Q: What is the target?

A: An isochorismatase-like domain-containing protein from Vibrio. Every structure and binding effect here is computed, not measured.

Q: The target sequence is: MNITKHSALIVIDLQEGIVDKVPAEVATAVIENSIALCEAFERAELPVFIVNVAGRAKGLTQLQQQASQSDQASPAPVWGSVIKRLGNKPRFKYLTKYSWGAFTNTGLDEQLKEQGITHVYFTGIATSVGVESTARQAFELDYNVVIVEDAIADMDPVCHQHSCERVFPKMSLLMKTEELLAG

The starting 64-residue minibinder is: MDYDDLSSAEKRDFYDDFYYSPPSDDESRARHRAFYLAQYRWYAAHGGSPKILRSILERLERVA

The predicted pose of the binder on its target:
Amino acid sequence: MNITKHSALIVIDLQEGIVDKVPAEVATAVIENSIALCEAFERAELPVFIVNVAGRAKGLTQLQQQASQSDQASPAPVWGSVIKRLGNKPRFKYLTKYSWGAFTNTGLDEQLKEQGITHVYFTGIATSVGVESTARQAFELDYNVVIVEDAIADMDPVCHQHSCERVFPKMSLLMKTEELLAG
Amino acid sequence: MDYDDLSSAEKRDFYDDFYYSPPSDDESRARHRAFYLAQYRWYAAHGGSPKILRSILERLERVA
């Protein structure tokens, strides 16, 4: 059993500045699997949310303020640009976050609830950061969480392994793209 | 540079430098190289394909 009619796909931070931080073959696998799922959800008339992060997540501590050279630049605008293959699709919903978790001040929960969504499927980068933070938020908001294991990656593979082996099994189903598409 | 030897502030700077910015000076380039080398070692030890390993080496050259 693969995708229910009360499901949404949430694609985390497949953007120019982030996909470049994992090995190219790893990025390609995440991107191709995410696109295949985007197309499947679109065919099923289920919502697809494409999320980008527009710069450094806020959460300054005293140490960050003291260590920060206040002139450290924000990333160039291209850093936050959704990759071309996922940008500007009229049937996808686009959200910009300024945090690790995609529910924080984005209206995502409200949009999902308005459509009667009960199941959320996650793909994207980075496994232990934006993906995990968003999945934890969804779990706490009573969504059924599905992590698409072969459509996530981290620039730190140790963190990726920890999230997949020690965190996600406590709060989600781990499924593979082909399992979801087979239905 | 060994990530485990860094103070909390240095770990934050390391993450911020790598995640949000292209390398900006020799110290930043060294931090980027250290991270890519750690990636390489991990994938080499855990069945990373030749294509993955070559991609990391290309990134190491980019920040040389």

What site does it cover?

A: A surface of helices and loops, including target I18 to V26, R56, Q64, W79 and M155 to P157.

Q: Taking that design as the baseline, does predicted binding rise after S55D?

A: Yes, it rises, and this mutant becomes the baseline. In binder helix 3, serine and aspartate both rest against target P23 and hydrogen-bond to target A24's backbone, so local contacts don't explain the gain. Elsewhere, binder W42 gains a hydrogen bond to target Q161.

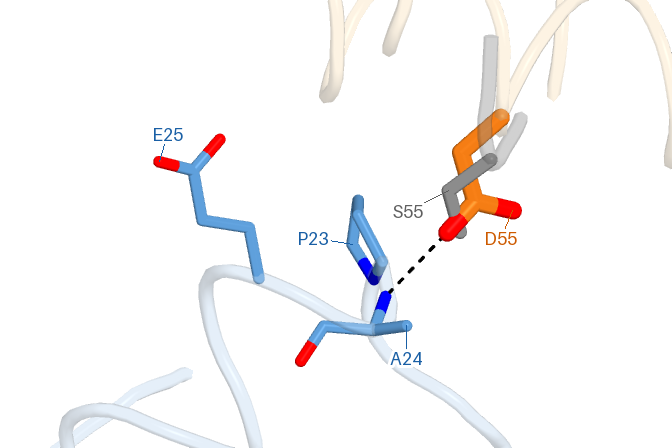
S55D beside target P23, A24 and E25, with the old side chain gray, the new orange and target residues blue. In every panel, a dashed line is a polar contact in that particular model; the text counts only contacts that most of the models share.

Q: I only have budget for improvements. Does A38H with R59K qualify?

A: It qualifies; predicted binding goes up, and both swaps stay. In helix 2, histidine hydrogen-bonds to target D156, where alanine had no lasting contact. In helix 3, lysine keeps arginine's bonds to the backbone of target D20 and V22. The added bond may help, but the pose shifts and neither swap is isolated.

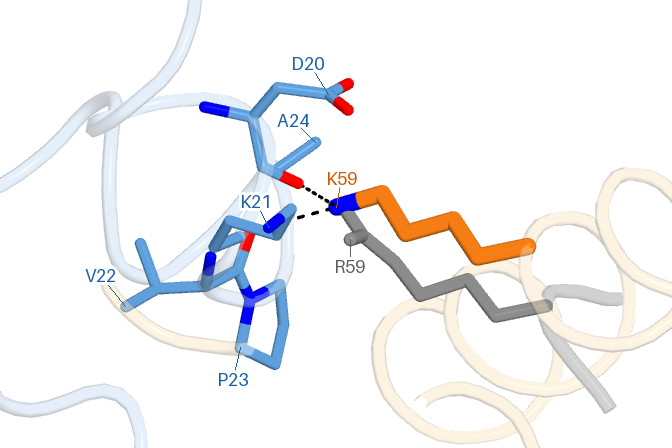
R59K beside target D20 through A24.

Q: Does R12A with D25T make the association less stable?

A: No, the modelled association becomes more stable, and both join the baseline. Alanine in helix 1 gives up most of arginine's contact with target T61, while loop position 25 has no steady partner either way. Binder D13 now hydrogen-bonds to target T61, and binder Y15 to target D154. Removing bulk may let helix 1 settle.

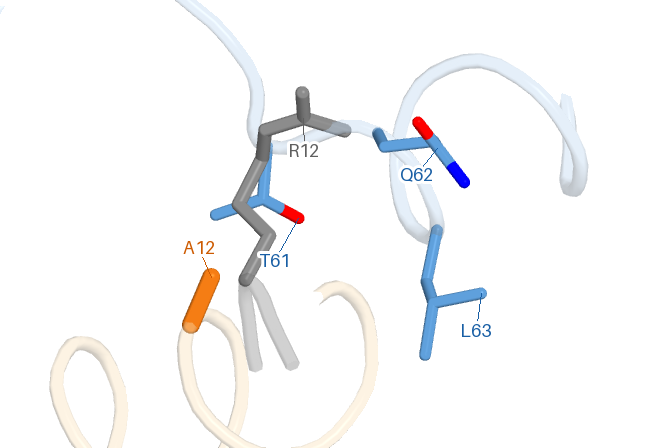
R12A beside target T61, Q62 and L63.

Q: Is S21D with H38S harmful or helpful?

A: Harmful, the prediction suggests. The loop aspartate turns a faint contact with target R56 into a salt bridge, but serine at 38 loses the bond to target D156. That loss may outweigh the gain.

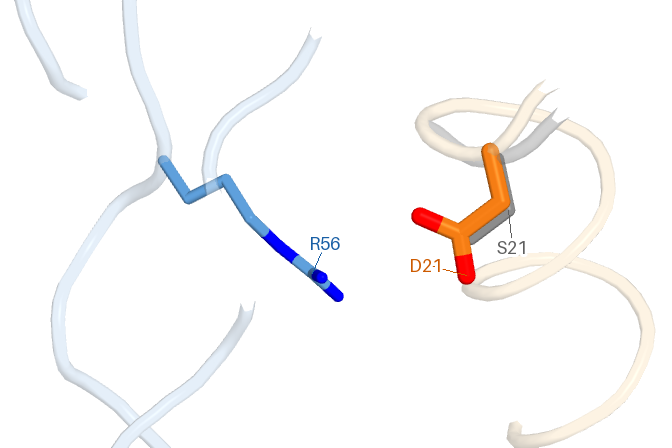
S21D beside target R56.

Q: Does binding rise after A9Y with D16Y?

A: No, predicted binding falls. In helix 1, position 9 trades target Q62 and L63 for target Q64 and A67. Binder D16 had a salt bridge to target R56 and a hydrogen bond to target Q64; tyrosine instead lies against target G59, L60 and Q72. Bulk may be a poor substitute for those polar links.

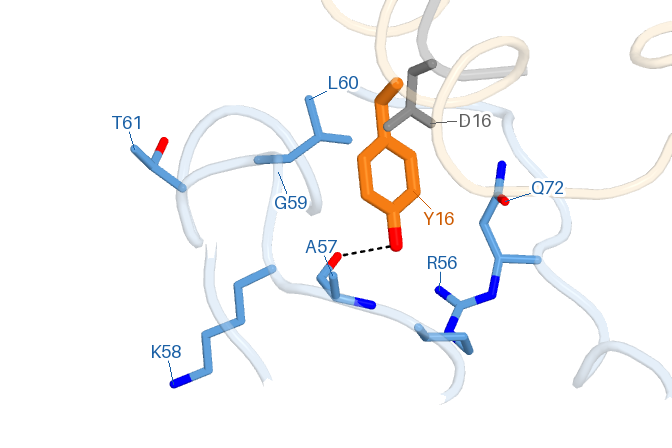
D16Y among target R56, G59, L60 and Q72.

Q: Does F18Q qualify for my budget?

A: It doesn't; predicted binding drops sharply. The helix 1 phenylalanine nestles against target K21 and M155, with a backbone hydrogen bond to the former. Glutamine only grazes target P75, and the pose shifts, bringing binder F14 onto the vacated patch. That surface seems to favor a nonpolar ring.

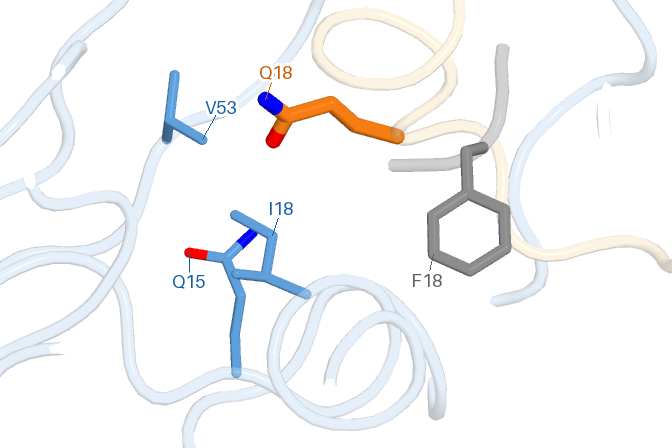
F18Q near target Q15, I18 and V53, with the old binder laid onto the new pose.

Q: Does Y3K with F35W destabilize the association?

A: Yes, it is predicted to be far less stable. Loop position 3 loses its slight contact with target D156. In helix 2, tryptophan keeps phenylalanine's contact with target D156 but loses target M155. The larger ring may fit poorly, though the added charge could also be responsible.

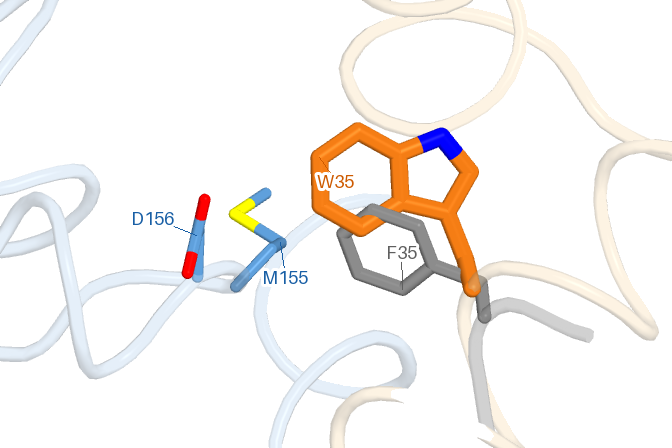
F35W beside target M155 and D156.

Q: Is Q39V with D55I harmful or helpful?

A: Very harmful, by prediction. Binder Q39, in helix 2, hydrogen-bonds to the backbone of target K21 and M155, and binder D55 to that of target A24. Valine still touches target M155 and isoleucine target P23, but neither side chain can hydrogen-bond. The pose shifts, suggesting those bonds help position the binder.

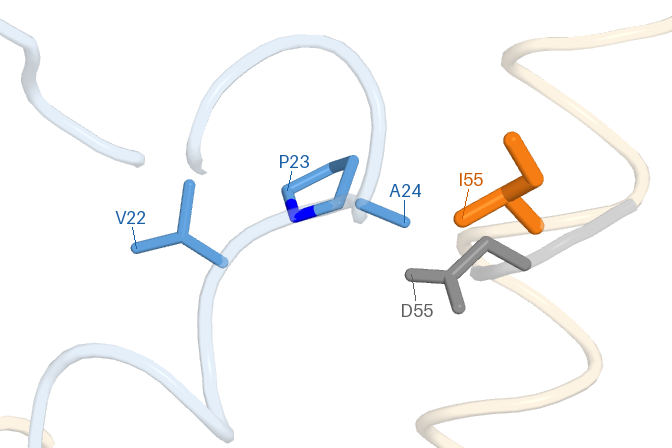
D55I beside target V22, P23 and A24.

Q: Does binding rise after D16E with A30E?

A: No, predicted binding stays flat, so the baseline stands. Glutamate at 16 loses target T61 and Q64 but preserves the salt bridge to target R56, perhaps the more important link. Position 30, in helix 2, makes no lasting contact either way.

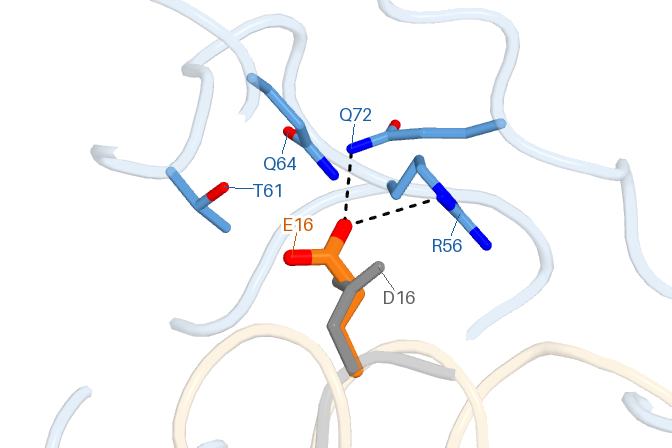
D16E among target R56, T61, Q64 and Q72.

Q: Does D16E with Y19V earn a place in the budget?

A: It doesn't; computed binding is flat. Here glutamate only brushes target R56 and T61, so even that salt bridge seems dispensable. In helix 1, valine loses tyrosine's packing against target I18 and W79, but keeps the backbone bond to the latter and contact with target M155, which may suffice.

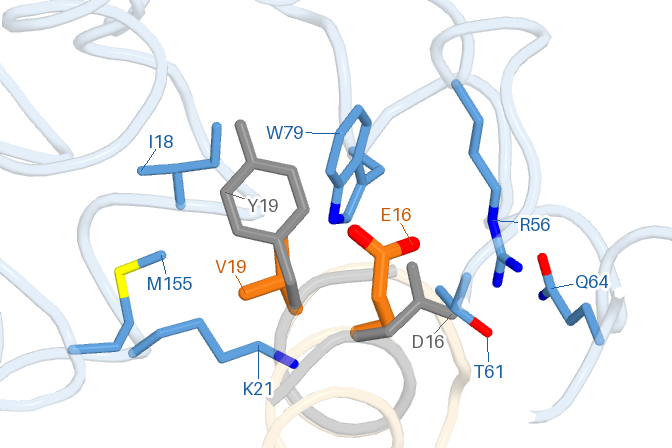
Y19V and D16E among target I18, R56, T61, W79 and M155.

Q: Does Y20I make the association less stable?

A: Yes, much less stable in the model. Both helix 1 residues lean on target R56 and W79, but only tyrosine hydrogen-bonds to target A57's backbone, and the pose shifts. Both D16E mutants lose that bond harmlessly, so the ring's shape probably matters too.

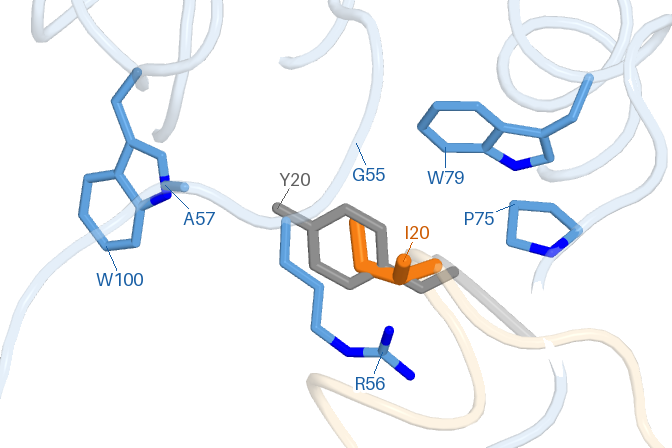
Y20I among target R56, A57 and W79.

Q: Is R62N harmful or helpful?

A: Neither, going by the prediction. The helix 3 arginine forms a salt bridge with target D20, while asparagine finds no steady partner. The bridge apparently adds little, as is common when water competes for charges.

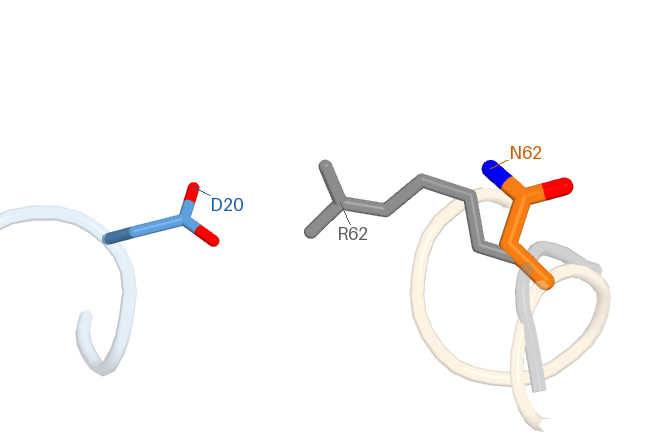
R62N near target D20.

Q: Does binding rise after W42F with R62E?

A: No, it is expected to stay level. In helix 2, phenylalanine keeps tryptophan's contact with target P157 and adds target V158 and Q161. Glutamate loses the bridge to target D20, and binder K59 loses its backbone bonds. A smaller ring seems adequate, though gains and losses could cancel.

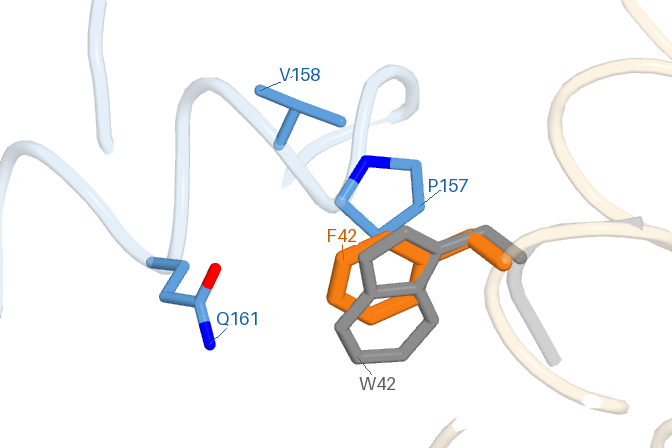
W42F beside target P157, V158 and Q161.

Q: Does Y3R qualify as an improvement worth funding?

A: It doesn't; predicted binding falls steeply, although arginine turns a glancing contact with target D156 into a salt bridge. Binder D13 and D16 lose target T61, and binder Y15 loses packing against target D154. The new pairing may pull helix 1 out of place.

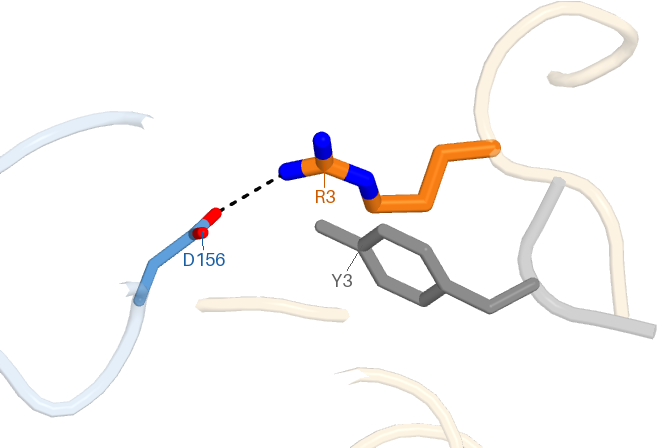
Y3R near target D156, with the old binder laid onto the new pose.

Q: Does H38Y with W42Q weaken the association?

A: Yes, computed stability declines. Tyrosine keeps a hydrogen bond to target D156, and glutamine keeps target P157 while adding target V158, so these contacts offer no clear cause. Losing the ring at 42 may matter, as may the hydrogen bonds helix 1 loses to target Q64 and A57.

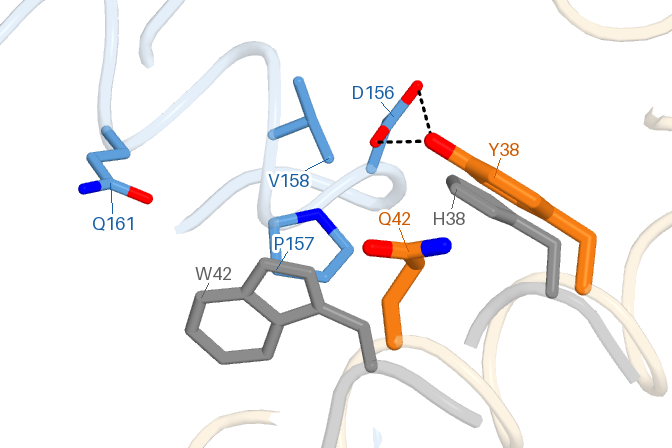
W42Q and H38Y beside target D156, P157, V158 and Q161.

Q: Is F18K harmful or helpful?

A: Severely harmful, the model suggests. Lysine leaves target K21 and M155 for target P75, and the pose shifts. As with glutamine, a polar tip seems unable to replace the ring.

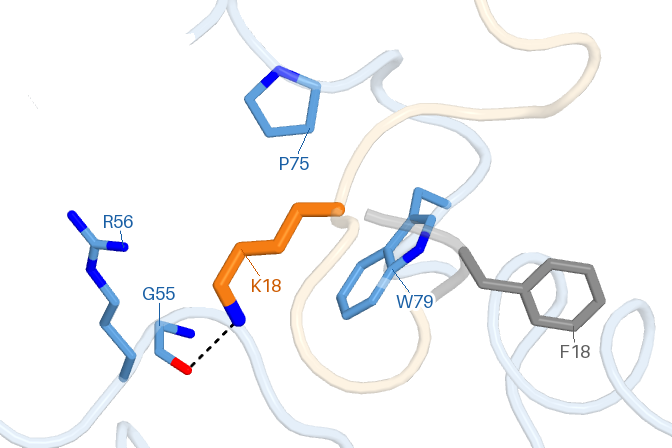
F18K near target R56, P75 and W79, with the old binder laid onto the new pose.

Q: Does binding rise after A9L?

A: No, predicted binding is about the same. Leucine keeps alanine's contacts with target Q62 and L63 and reaches target Q66. Binder D13 and D16 lose target T61, possibly offsetting the extra packing.

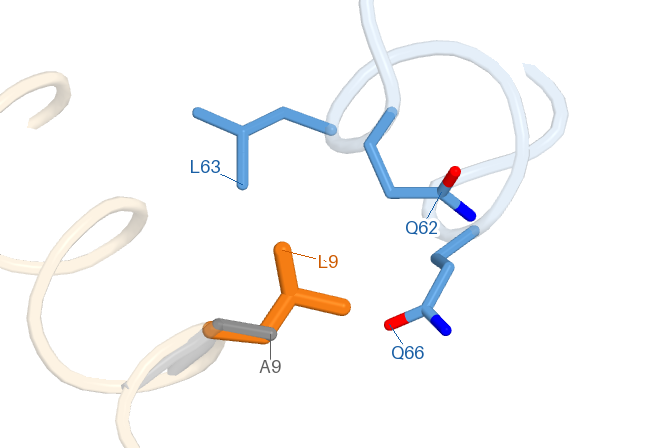
A9L beside target Q62, L63 and Q66.

Q: Does K59H make the budget?

A: It doesn't; modelled binding is flat. Histidine keeps lysine's hydrogen bond to target D20's backbone but loses the one to target V22, which appears expendable.

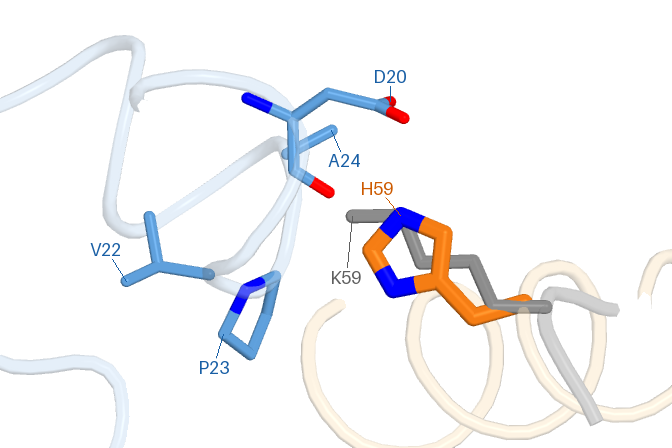
K59H beside target D20, V22, P23 and A24.

Q: Which design is best overall?

A: The one carrying S55D, A38H, R59K, R12A and D25T. It is predicted to bind far better than the start, with a confidently modelled interface: MDYDDLSSAEKADFYDDFYYSPPSTDESRARHRAFYLHQYRWYAAHGGSPKILRDILEKLERVA

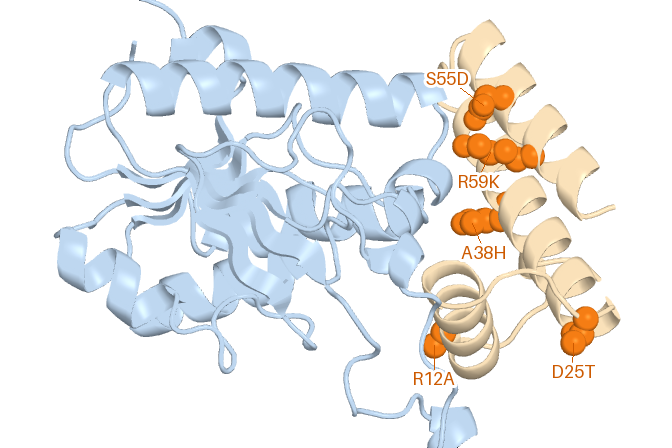
The final complex, with the target pale blue, the binder pale orange and side chains that differ from the start as orange spheres.

Q: What does this target want from a binder?

A: The predictions favor aromatic anchors in helix 1: binder F18 against target K21 and M155, and binder Y20 against target R56 and W79. They also prefer aspartate to serine at binder 55. Paired swaps suggest, less firmly, a small residue at binder 12, an acid at 16, phenylalanine at 35, histidine at 38 facing target D156, glutamine at 39 bonding to target backbone, and a ring at 42 against target P157.

Binder positions 9, 19, 59 and 62 tolerate some change. The predictions disfavor polar residues at binder 18, isoleucine at 20, positive charge at 3, and making 39 and 55 both nonpolar. A new salt bridge seems a poor trade when it costs established contacts.